# A minibinder against a RelE/ParE family toxin

The target was a bacterial RelE/ParE family toxin from a type II toxin-antitoxin system.

Target sequence: MRVQVLDEAAADLADGFRFYQRQANGLGDYFLDSLWSDIQSLRISGGIHAIHYGYHRLISKRFPYAMYYRIEDGVARVRAVLDCRRDPKWISDRLE

Starting binder: DPAEVALLKRLVARNKRMAAQLGGTKAGKEARKEFKKLQKLVDEHGEDPPAAQQLFIKLWKLQVDIARAIAKQ

Co-folded model of the target and the binder:
Amino acid sequence: MRVQVLDEAAADLADGFRFYQRQANGLGDYFLDSLWSDIQSLRISGGIHAIHYGYHRLISKRFPYAMYYRIEDGVARVRAVLDCRRDPKWISDRLE
Amino acid sequence: DPAEVALLKRLVARNKRMAAQLGGTKAGKEARKEFKKLQKLVDEHGEDPPAAQQLFIKLWKLQVDIARAIAKQ
Repeated sequence: MRVQVLDEAAADLADGFRFYQRQANGLGDYFLDSLWSDIQSLRISGGIHAIHYGYHRLISKRFPYAMYYRIEDGVARVRAVLDCRRDPKWISDRLE
Repeated sequence: DPAEVALLKRLVARNKRMAAQLGGTKAGKEARKEFKKLQKLVDEHGEDPPAAQQLFIKLWKLQVDIARAIAKQ
């Protein structure tokens, strides 16, 4: 399945990089590499994840983050990449 | 921020290495055209925070497109 990352989700990844890189040198890079692997897994597993807030939710293997995506015309389109610990209302507002 | 500029340069280099796997294909030629444009912009504007944000978005999305093209080979 083809995978696409939307501008908002790419911006979320940049925010996550900044957050983790400030905590330790190299941690932001580890975050991005880990989430790259998670997002690429959607080529095989796209569509198997449960629906939350109208989106499939893939939980990151190594970070407390979730990727929210929809399947449109056979493409897994990643809309948001968010910290799982955020308030549910904030998450639902980001997803509309 | 030096860490963000360093990240942008690493993403350019990663896109270059990944695009090399596409060789002379149409996708490879398109990828090289795009990352060379983005590399120039990183060199000229990578220290400006709004520009750095936009360049990160473009480089990350290009990385996804190149990975998709490699997987089709």

All structures and effects on binding described here were computed, and none was measured in an experiment.

## Around the target's Asp7 and Arg18

The first variant changed isoleucine 57 to methionine and lysine 61 to glutamate in the binder's third helix. Ile57 had rested against the target's Asp7, Ala10 and Ala11, while Lys61 formed a salt bridge with that aspartate. The variant scored far below the starting design, which remained the current lead. No reliable binding pose emerged. Repulsion between Glu61 and Asp7 may have contributed.

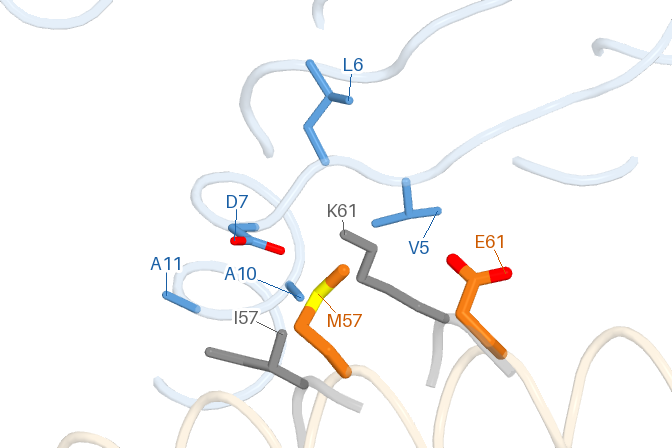
Isoleucine 57 to methionine and lysine 61 to glutamate, with old side chains gray, new ones orange, and target residues including Asp7, Ala10 and Ala11 blue. The close-ups each come from a single predicted structure, whose polar contacts are dashed; the text counts only contacts that most of the models share.

Mutating glutamine 53 to threonine shortened a third-helix side chain that hydrogen-bonded to target Arg18. Predicted binding was much weaker. The variant's placement was uncertain, so contacts could not explain the loss.

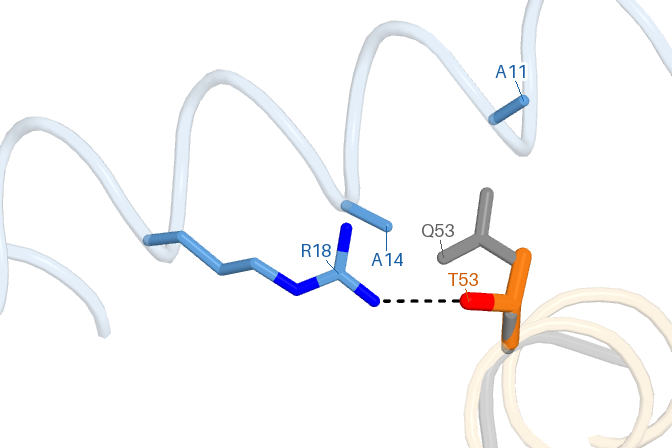
Glutamine 53 to threonine, near target Ala11, Ala14 and Arg18.

The next variant combined methionine 18 to valine, in the first helix, with lysine 61 to asparagine and alanine 67 to histidine, in the third. On the target, Met18 had grazed Trp36, Lys61 had paired with Asp7, and Ala67 had touched Trp36 and made a backbone hydrogen bond to Arg43. It ranked far worse. Val18 made no lasting contact, Asn61 traded the salt bridge for a hydrogen bond to the target's Val5 backbone, and His67 kept only Trp36. Binder Ile57 also lost target Ala11, suggesting a generally poorer fit.

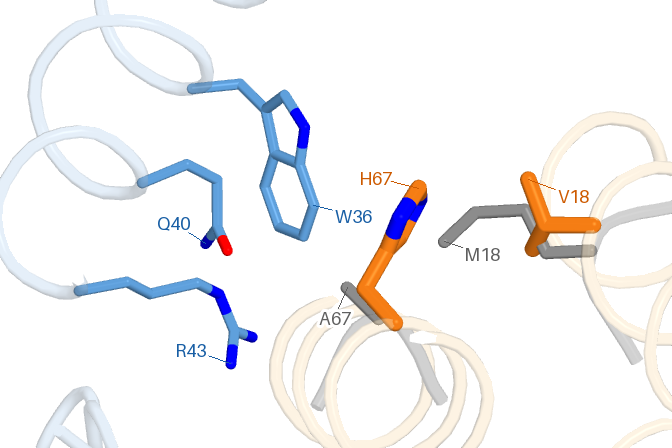
Alanine 67 to histidine and methionine 18 to valine, near target Trp36, Gln40 and Arg43.

Glutamate 4 to alanine replaced the first helix's salt-bridge partner for target Arg18. This variant was far inferior by the score, with no dependable pose. Alanine was probably too short to reach the arginine.

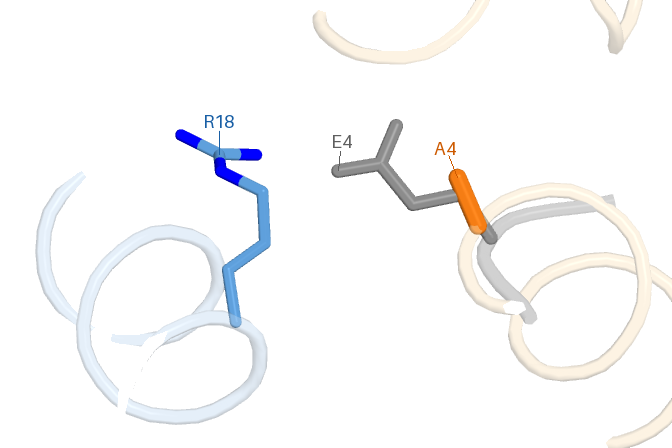
Glutamate 4 to alanine, beside target Arg18.

## The hydrophobic centre and its borders

Alanine 3 to methionine, in the first helix, accompanied lysine 61 to glutamate and glutamine 63 to tyrosine, in the third. The old residues had, respectively, brushed target Phe17 and Gln21, paired with Asp7, and leaned on Trp36. The combination scored far below the current lead and could not be placed reliably. An acid facing Asp7 was again a possible cause.

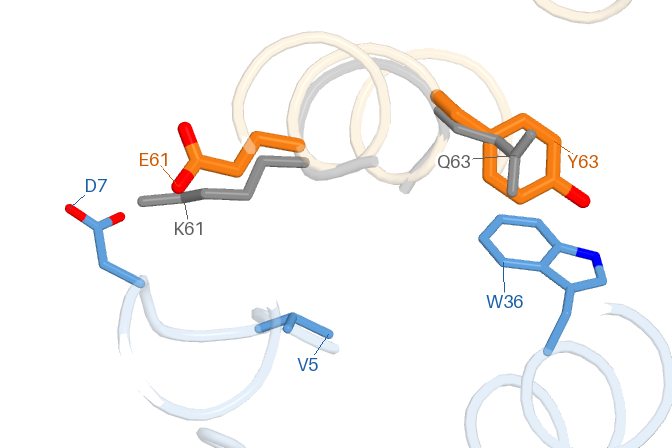
Glutamine 63 to tyrosine and lysine 61 to glutamate, overlaid on the earlier pose near target Val5, Asp7 and Trp36.

Another variant carried arginine 10 to leucine, glutamine 53 to glutamate and valine 64 to arginine. First-helix Arg10 had paired with target Asp29, Gln53 with target Arg18, and third-helix Val64 had touched target Val5 and Trp36. It was predicted to bind much more weakly, in an uncertain orientation. Removing a salt bridge and pushing a charge into a nonpolar patch could both have hurt.

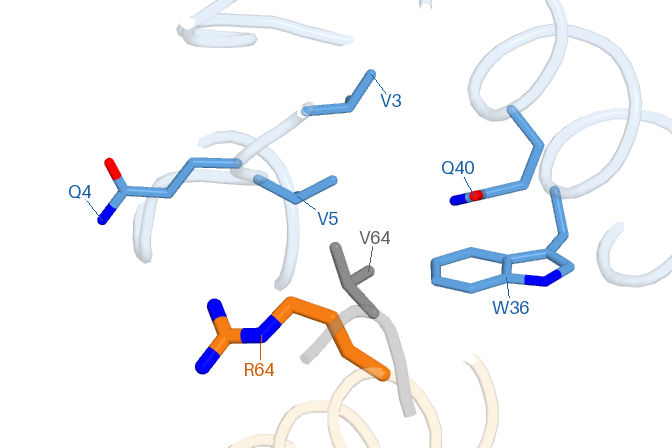
Valine 64 to arginine, near target Val3, Val5 and Trp36.

Arginine 10 to glutamate reversed the charge facing target Asp29, while phenylalanine 56 to valine removed a third-helix ring lying against target Leu13, Ala14 and Leu32. The pair ranked far worse. Without a trustworthy pose, charge repulsion and lost hydrophobic packing remained only plausible explanations.

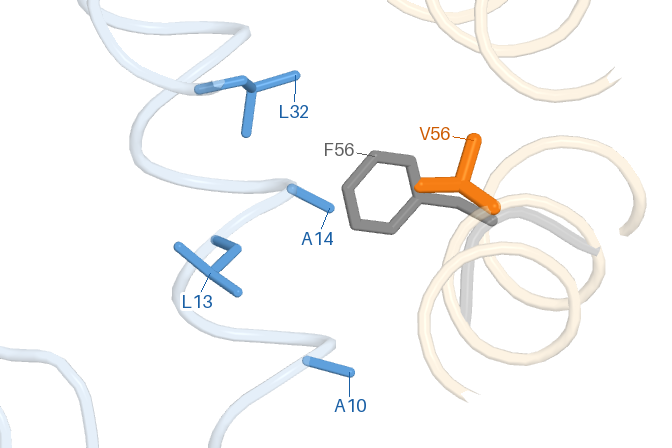
Phenylalanine 56 to valine, overlaid on the earlier pose near target Leu13, Ala14 and Leu32.

Glutamine 53 to valine and alanine 67 to threonine altered the residue bonded to target Arg18 and the one contacting target Trp36 and Arg43. By the score, the result was far inferior, and its geometry was unresolved. Valine's side chain cannot hydrogen-bond, and threonine may have crowded Trp36.

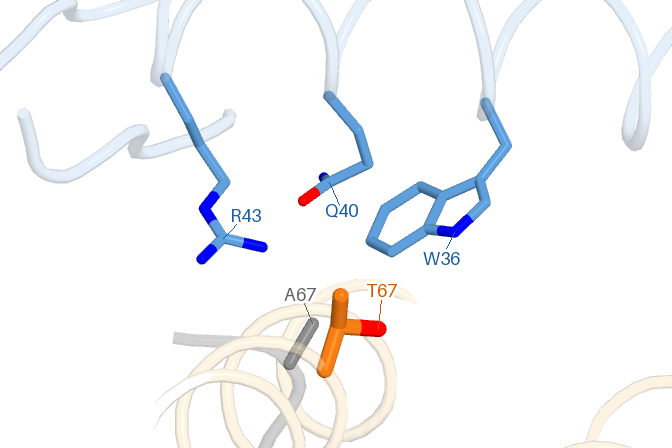
Alanine 67 to threonine, near target Trp36, Gln40 and Arg43.

Isoleucine 57 to phenylalanine enlarged the residue over target Asp7, Ala10 and Ala11, while valine 64 to alanine shrank the one against target Val5 and Trp36. Modelled binding weakened greatly, and no clear pose was found. Crowding at one site or a gap at the other might have been responsible.

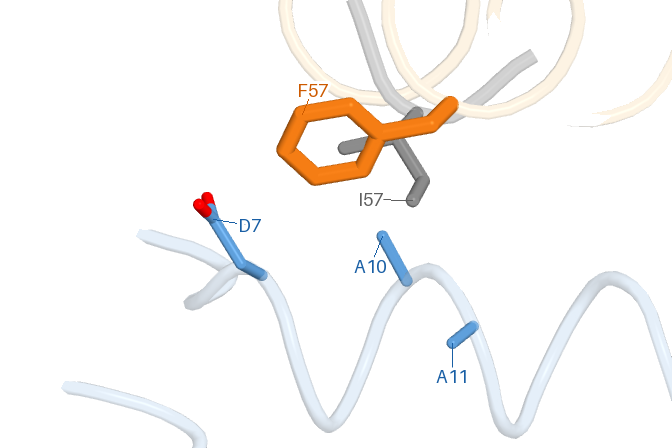
Isoleucine 57 to phenylalanine, facing target Asp7, Ala10 and Ala11.

Isoleucine 57 to arginine changed only the residue covering that aspartate and the two alanines. This variant scored far below the current lead, still the starting design. Its contacts were uncertain, but the small nonpolar patch seemed ill suited to a long, charged side chain, even with an acid nearby.

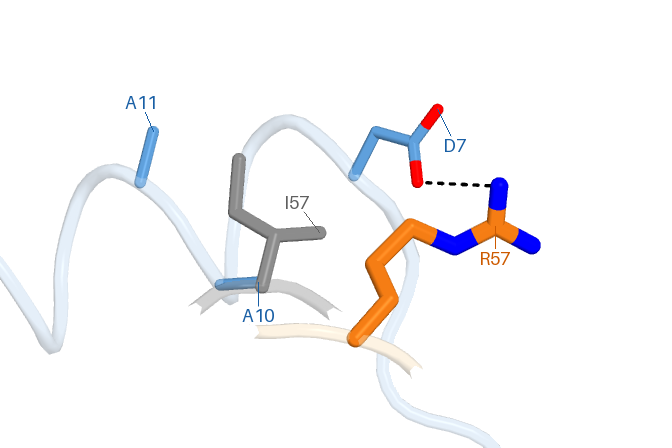
Isoleucine 57 to arginine, facing target Asp7, Ala10 and Ala11.

## The end of the binder's third helix

Lysine 72 to aspartate reversed a charge near the binder's C-terminus, where the lysine had made no persistent target contact. The variant ranked far better and became the current lead. Asp72 formed a salt bridge with target Arg2, so the gain probably came from offering this basic edge a complementary charge.

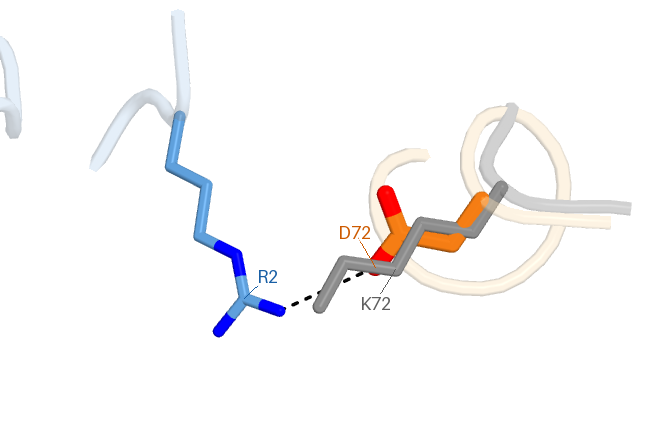
Lysine 72 to aspartate, beside target Arg2.

## Around the target's Leu13 and Leu32

With Asp72 carried forward, leucine 7 to proline was paired with phenylalanine 56 to tyrosine. First-helix Leu7 had nestled against target Phe17 and Leu32, and Phe56 against target Leu13, Ala14 and Leu32. Much weaker binding was predicted, with no settled pose. Proline may have disrupted the helix, and tyrosine's hydroxyl may have been costly to bury.

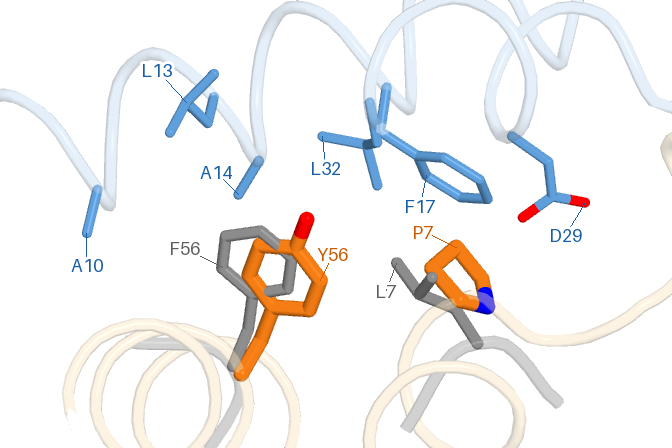
Phenylalanine 56 to tyrosine and leucine 7 to proline, overlaid on the earlier pose near target Leu13, Phe17 and Leu32.

Leucine 7 to lysine and lysine 61 to glycine replaced the contact with target Phe17 and Leu32 and the partner of target Asp7. The variant ranked far worse and lacked a credible pose. Lysine likely suited the hydrophobic patch poorly, while glycine offered no side chain and tends to loosen helices.

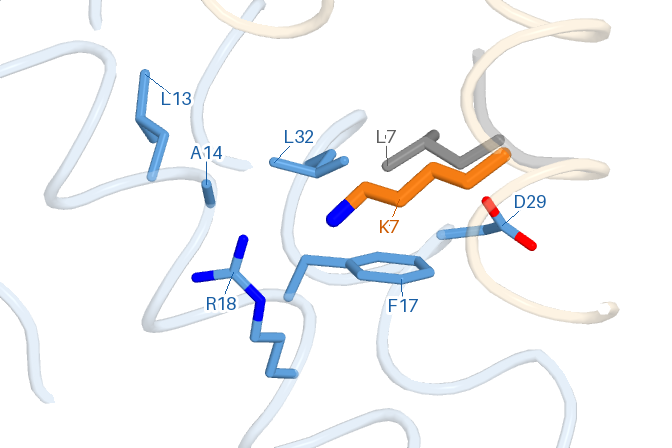
Leucine 7 to lysine, overlaid on the earlier pose near target Phe17 and Leu32.

Glutamine 53 to aspartate, phenylalanine 56 to tryptophan and tryptophan 60 to phenylalanine came together in the third helix. On the target, Gln53 had bonded to Arg18, Phe56 had covered Leu13, Ala14 and Leu32, and Trp60 had spanned Val5, Leu13, Leu32 and Trp36. This combination was far inferior by the score. Although its arrangement was doubtful, the result hinted that the two aromatic rings were not interchangeable.

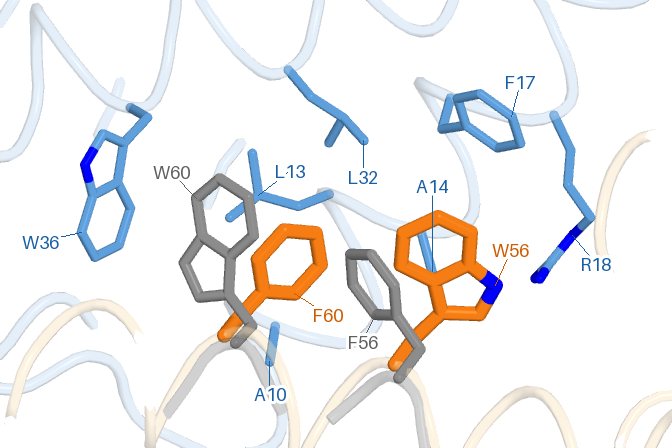
Tryptophan 60 to phenylalanine and phenylalanine 56 to tryptophan, near target Leu13, Leu32 and Trp36.

Tryptophan 60 to methionine replaced that same broad contact, and valine 64 to arginine replaced its neighbour on target Val5 and Trp36. Together they scored far below the current lead, leaving the binding mode undefined. Reduced aromatic surface and a buried charge were both possible causes.

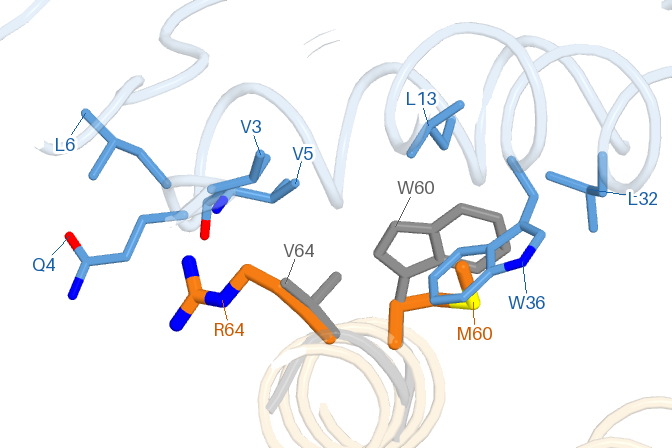
Tryptophan 60 to methionine and valine 64 to arginine, overlaid on the earlier pose near target Val5, Leu13, Leu32 and Trp36.

## The target's N-terminal strand and adjoining helix

Lysine 61 to glutamine was combined with arginine 68 to tryptophan. Lys61 had paired with target Asp7, and third-helix Arg68 had lain against the similarly charged target Arg2. Predicted to bind more tightly, this variant became the current lead. Gln61 hydrogen-bonded to the target's Asp7 and Val5 backbone, Trp68 rested on its Met1 and Arg2, and binder Asp65 gained a salt bridge to Arg2. Relief of repulsion and the new hydrogen bonds may both have helped.

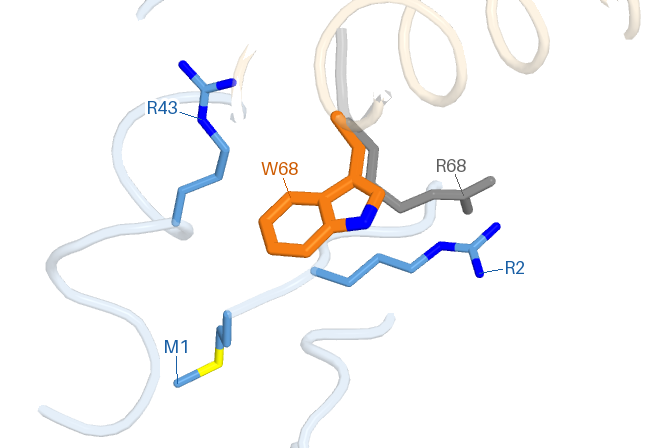
Arginine 68 to tryptophan, near target Met1, Arg2 and Arg43.

That design then received phenylalanine 56 to methionine, isoleucine 57 to tyrosine and tryptophan 68 to tyrosine. On the target, Phe56 had touched Leu13, Ala14 and Leu32; Ile57 had touched Asp7, Ala10 and Ala11; and Trp68 had touched Met1 and Arg2. The variant ranked far worse and gave no convincing pose. Disturbed central packing was plausible, though no single mutation could be blamed.

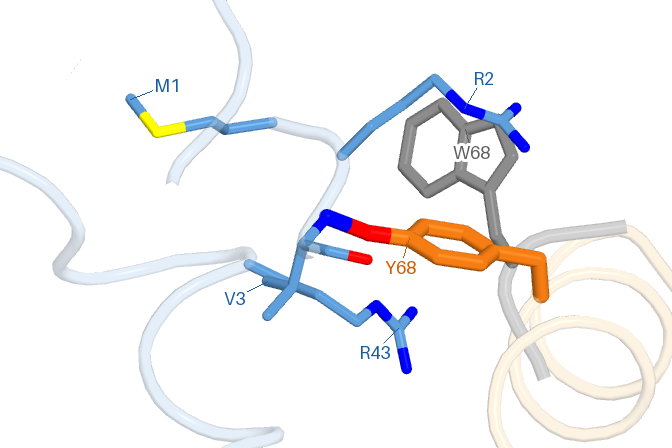
Tryptophan 68 to tyrosine, near target Met1, Arg2, Val3 and Arg43.

Glutamate 4 to methionine, glutamine 53 to threonine and tryptophan 68 to asparagine replaced two partners of target Arg18 and the ring on target Met1 and Arg2. The variant scored above the current lead and took its place. Met4 lay against target Phe17 and Arg18, and Thr53 kept the hydrogen bond to Arg18. Asn68 touched target Arg2 and hydrogen-bonded to the target's Val3 backbone and Arg43. Elsewhere, binder Ala3 settled against Phe17, and Asp72 took over from Asp65 in pairing with Arg2. Since Thr53 alone had scored very poorly, its effect apparently depended on the accompanying sequence.

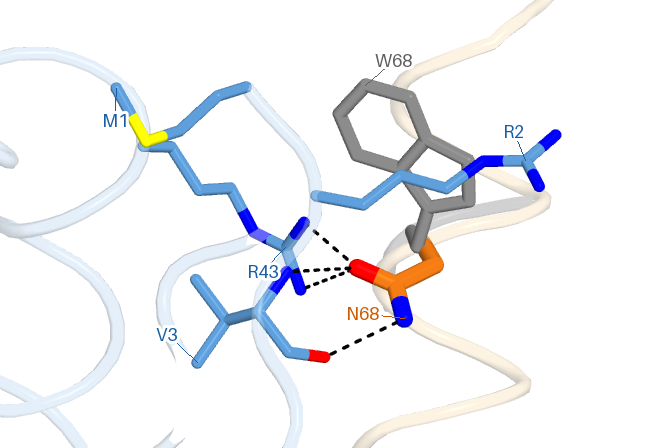
Tryptophan 68 to asparagine, near target Met1, Arg2, Val3 and Arg43.

On this background, isoleucine 57 to tyrosine changed the residue over target Asp7, Ala10 and Ala11. Predicted binding was weaker, and the mutation was not kept. Tyr57 touched only the alanines. Binder Val64 gained target Val5, but Thr53 and Gln61 lost their bonds to the target's Arg18 and Val5 backbone, and Phe56 lost target Leu32. The bulky ring probably shifted the third helix.

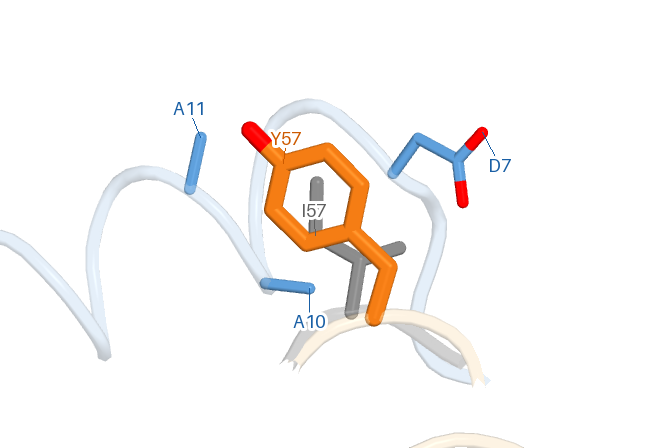
Isoleucine 57 to tyrosine, facing target Asp7, Ala10 and Ala11.

## The interface as a whole

The best design carried Met4, Thr53, Gln61, Asn68 and Asp72. It ranked far better than the start, and its interface was modelled with confidence.

Final binder: DPAMVALLKRLVARNKRMAAQLGGTKAGKEARKEFKKLQKLVDEHGEDPPAATQLFIKLWQLQVDIANAIADQ

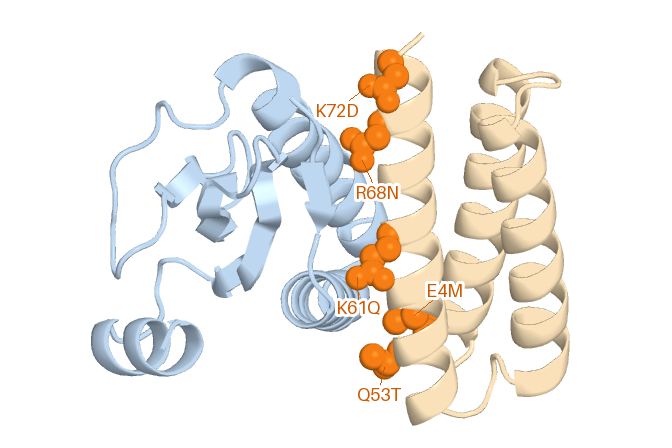
The final complex, with the target pale blue, the binder pale orange and side chains that differ from the start as orange spheres.

The predictions favored a hydrophobic centre of binder Leu7, Phe56, Trp60 and Val64 against target Leu13, Phe17, Leu32 and Trp36, although these positions were changed only in combinations. Over target Ala10 and Ala11, compact Ile57 was preferred to arginine or tyrosine. Beside target Arg18, the favored design had a long side chain at position 4 and a hydrogen-bonding one at 53.

Around the rim, the predictions favored complementary polarity: binder Arg10 and Arg14 opposite target Asp29 and Asp33, amides at 61 and 68 reaching the target strand's backbone, and an acid at 72 facing target Arg2. They argued against charged or smaller residues in the centre, proline or glycine at helical contact positions, and like charges facing across the interface.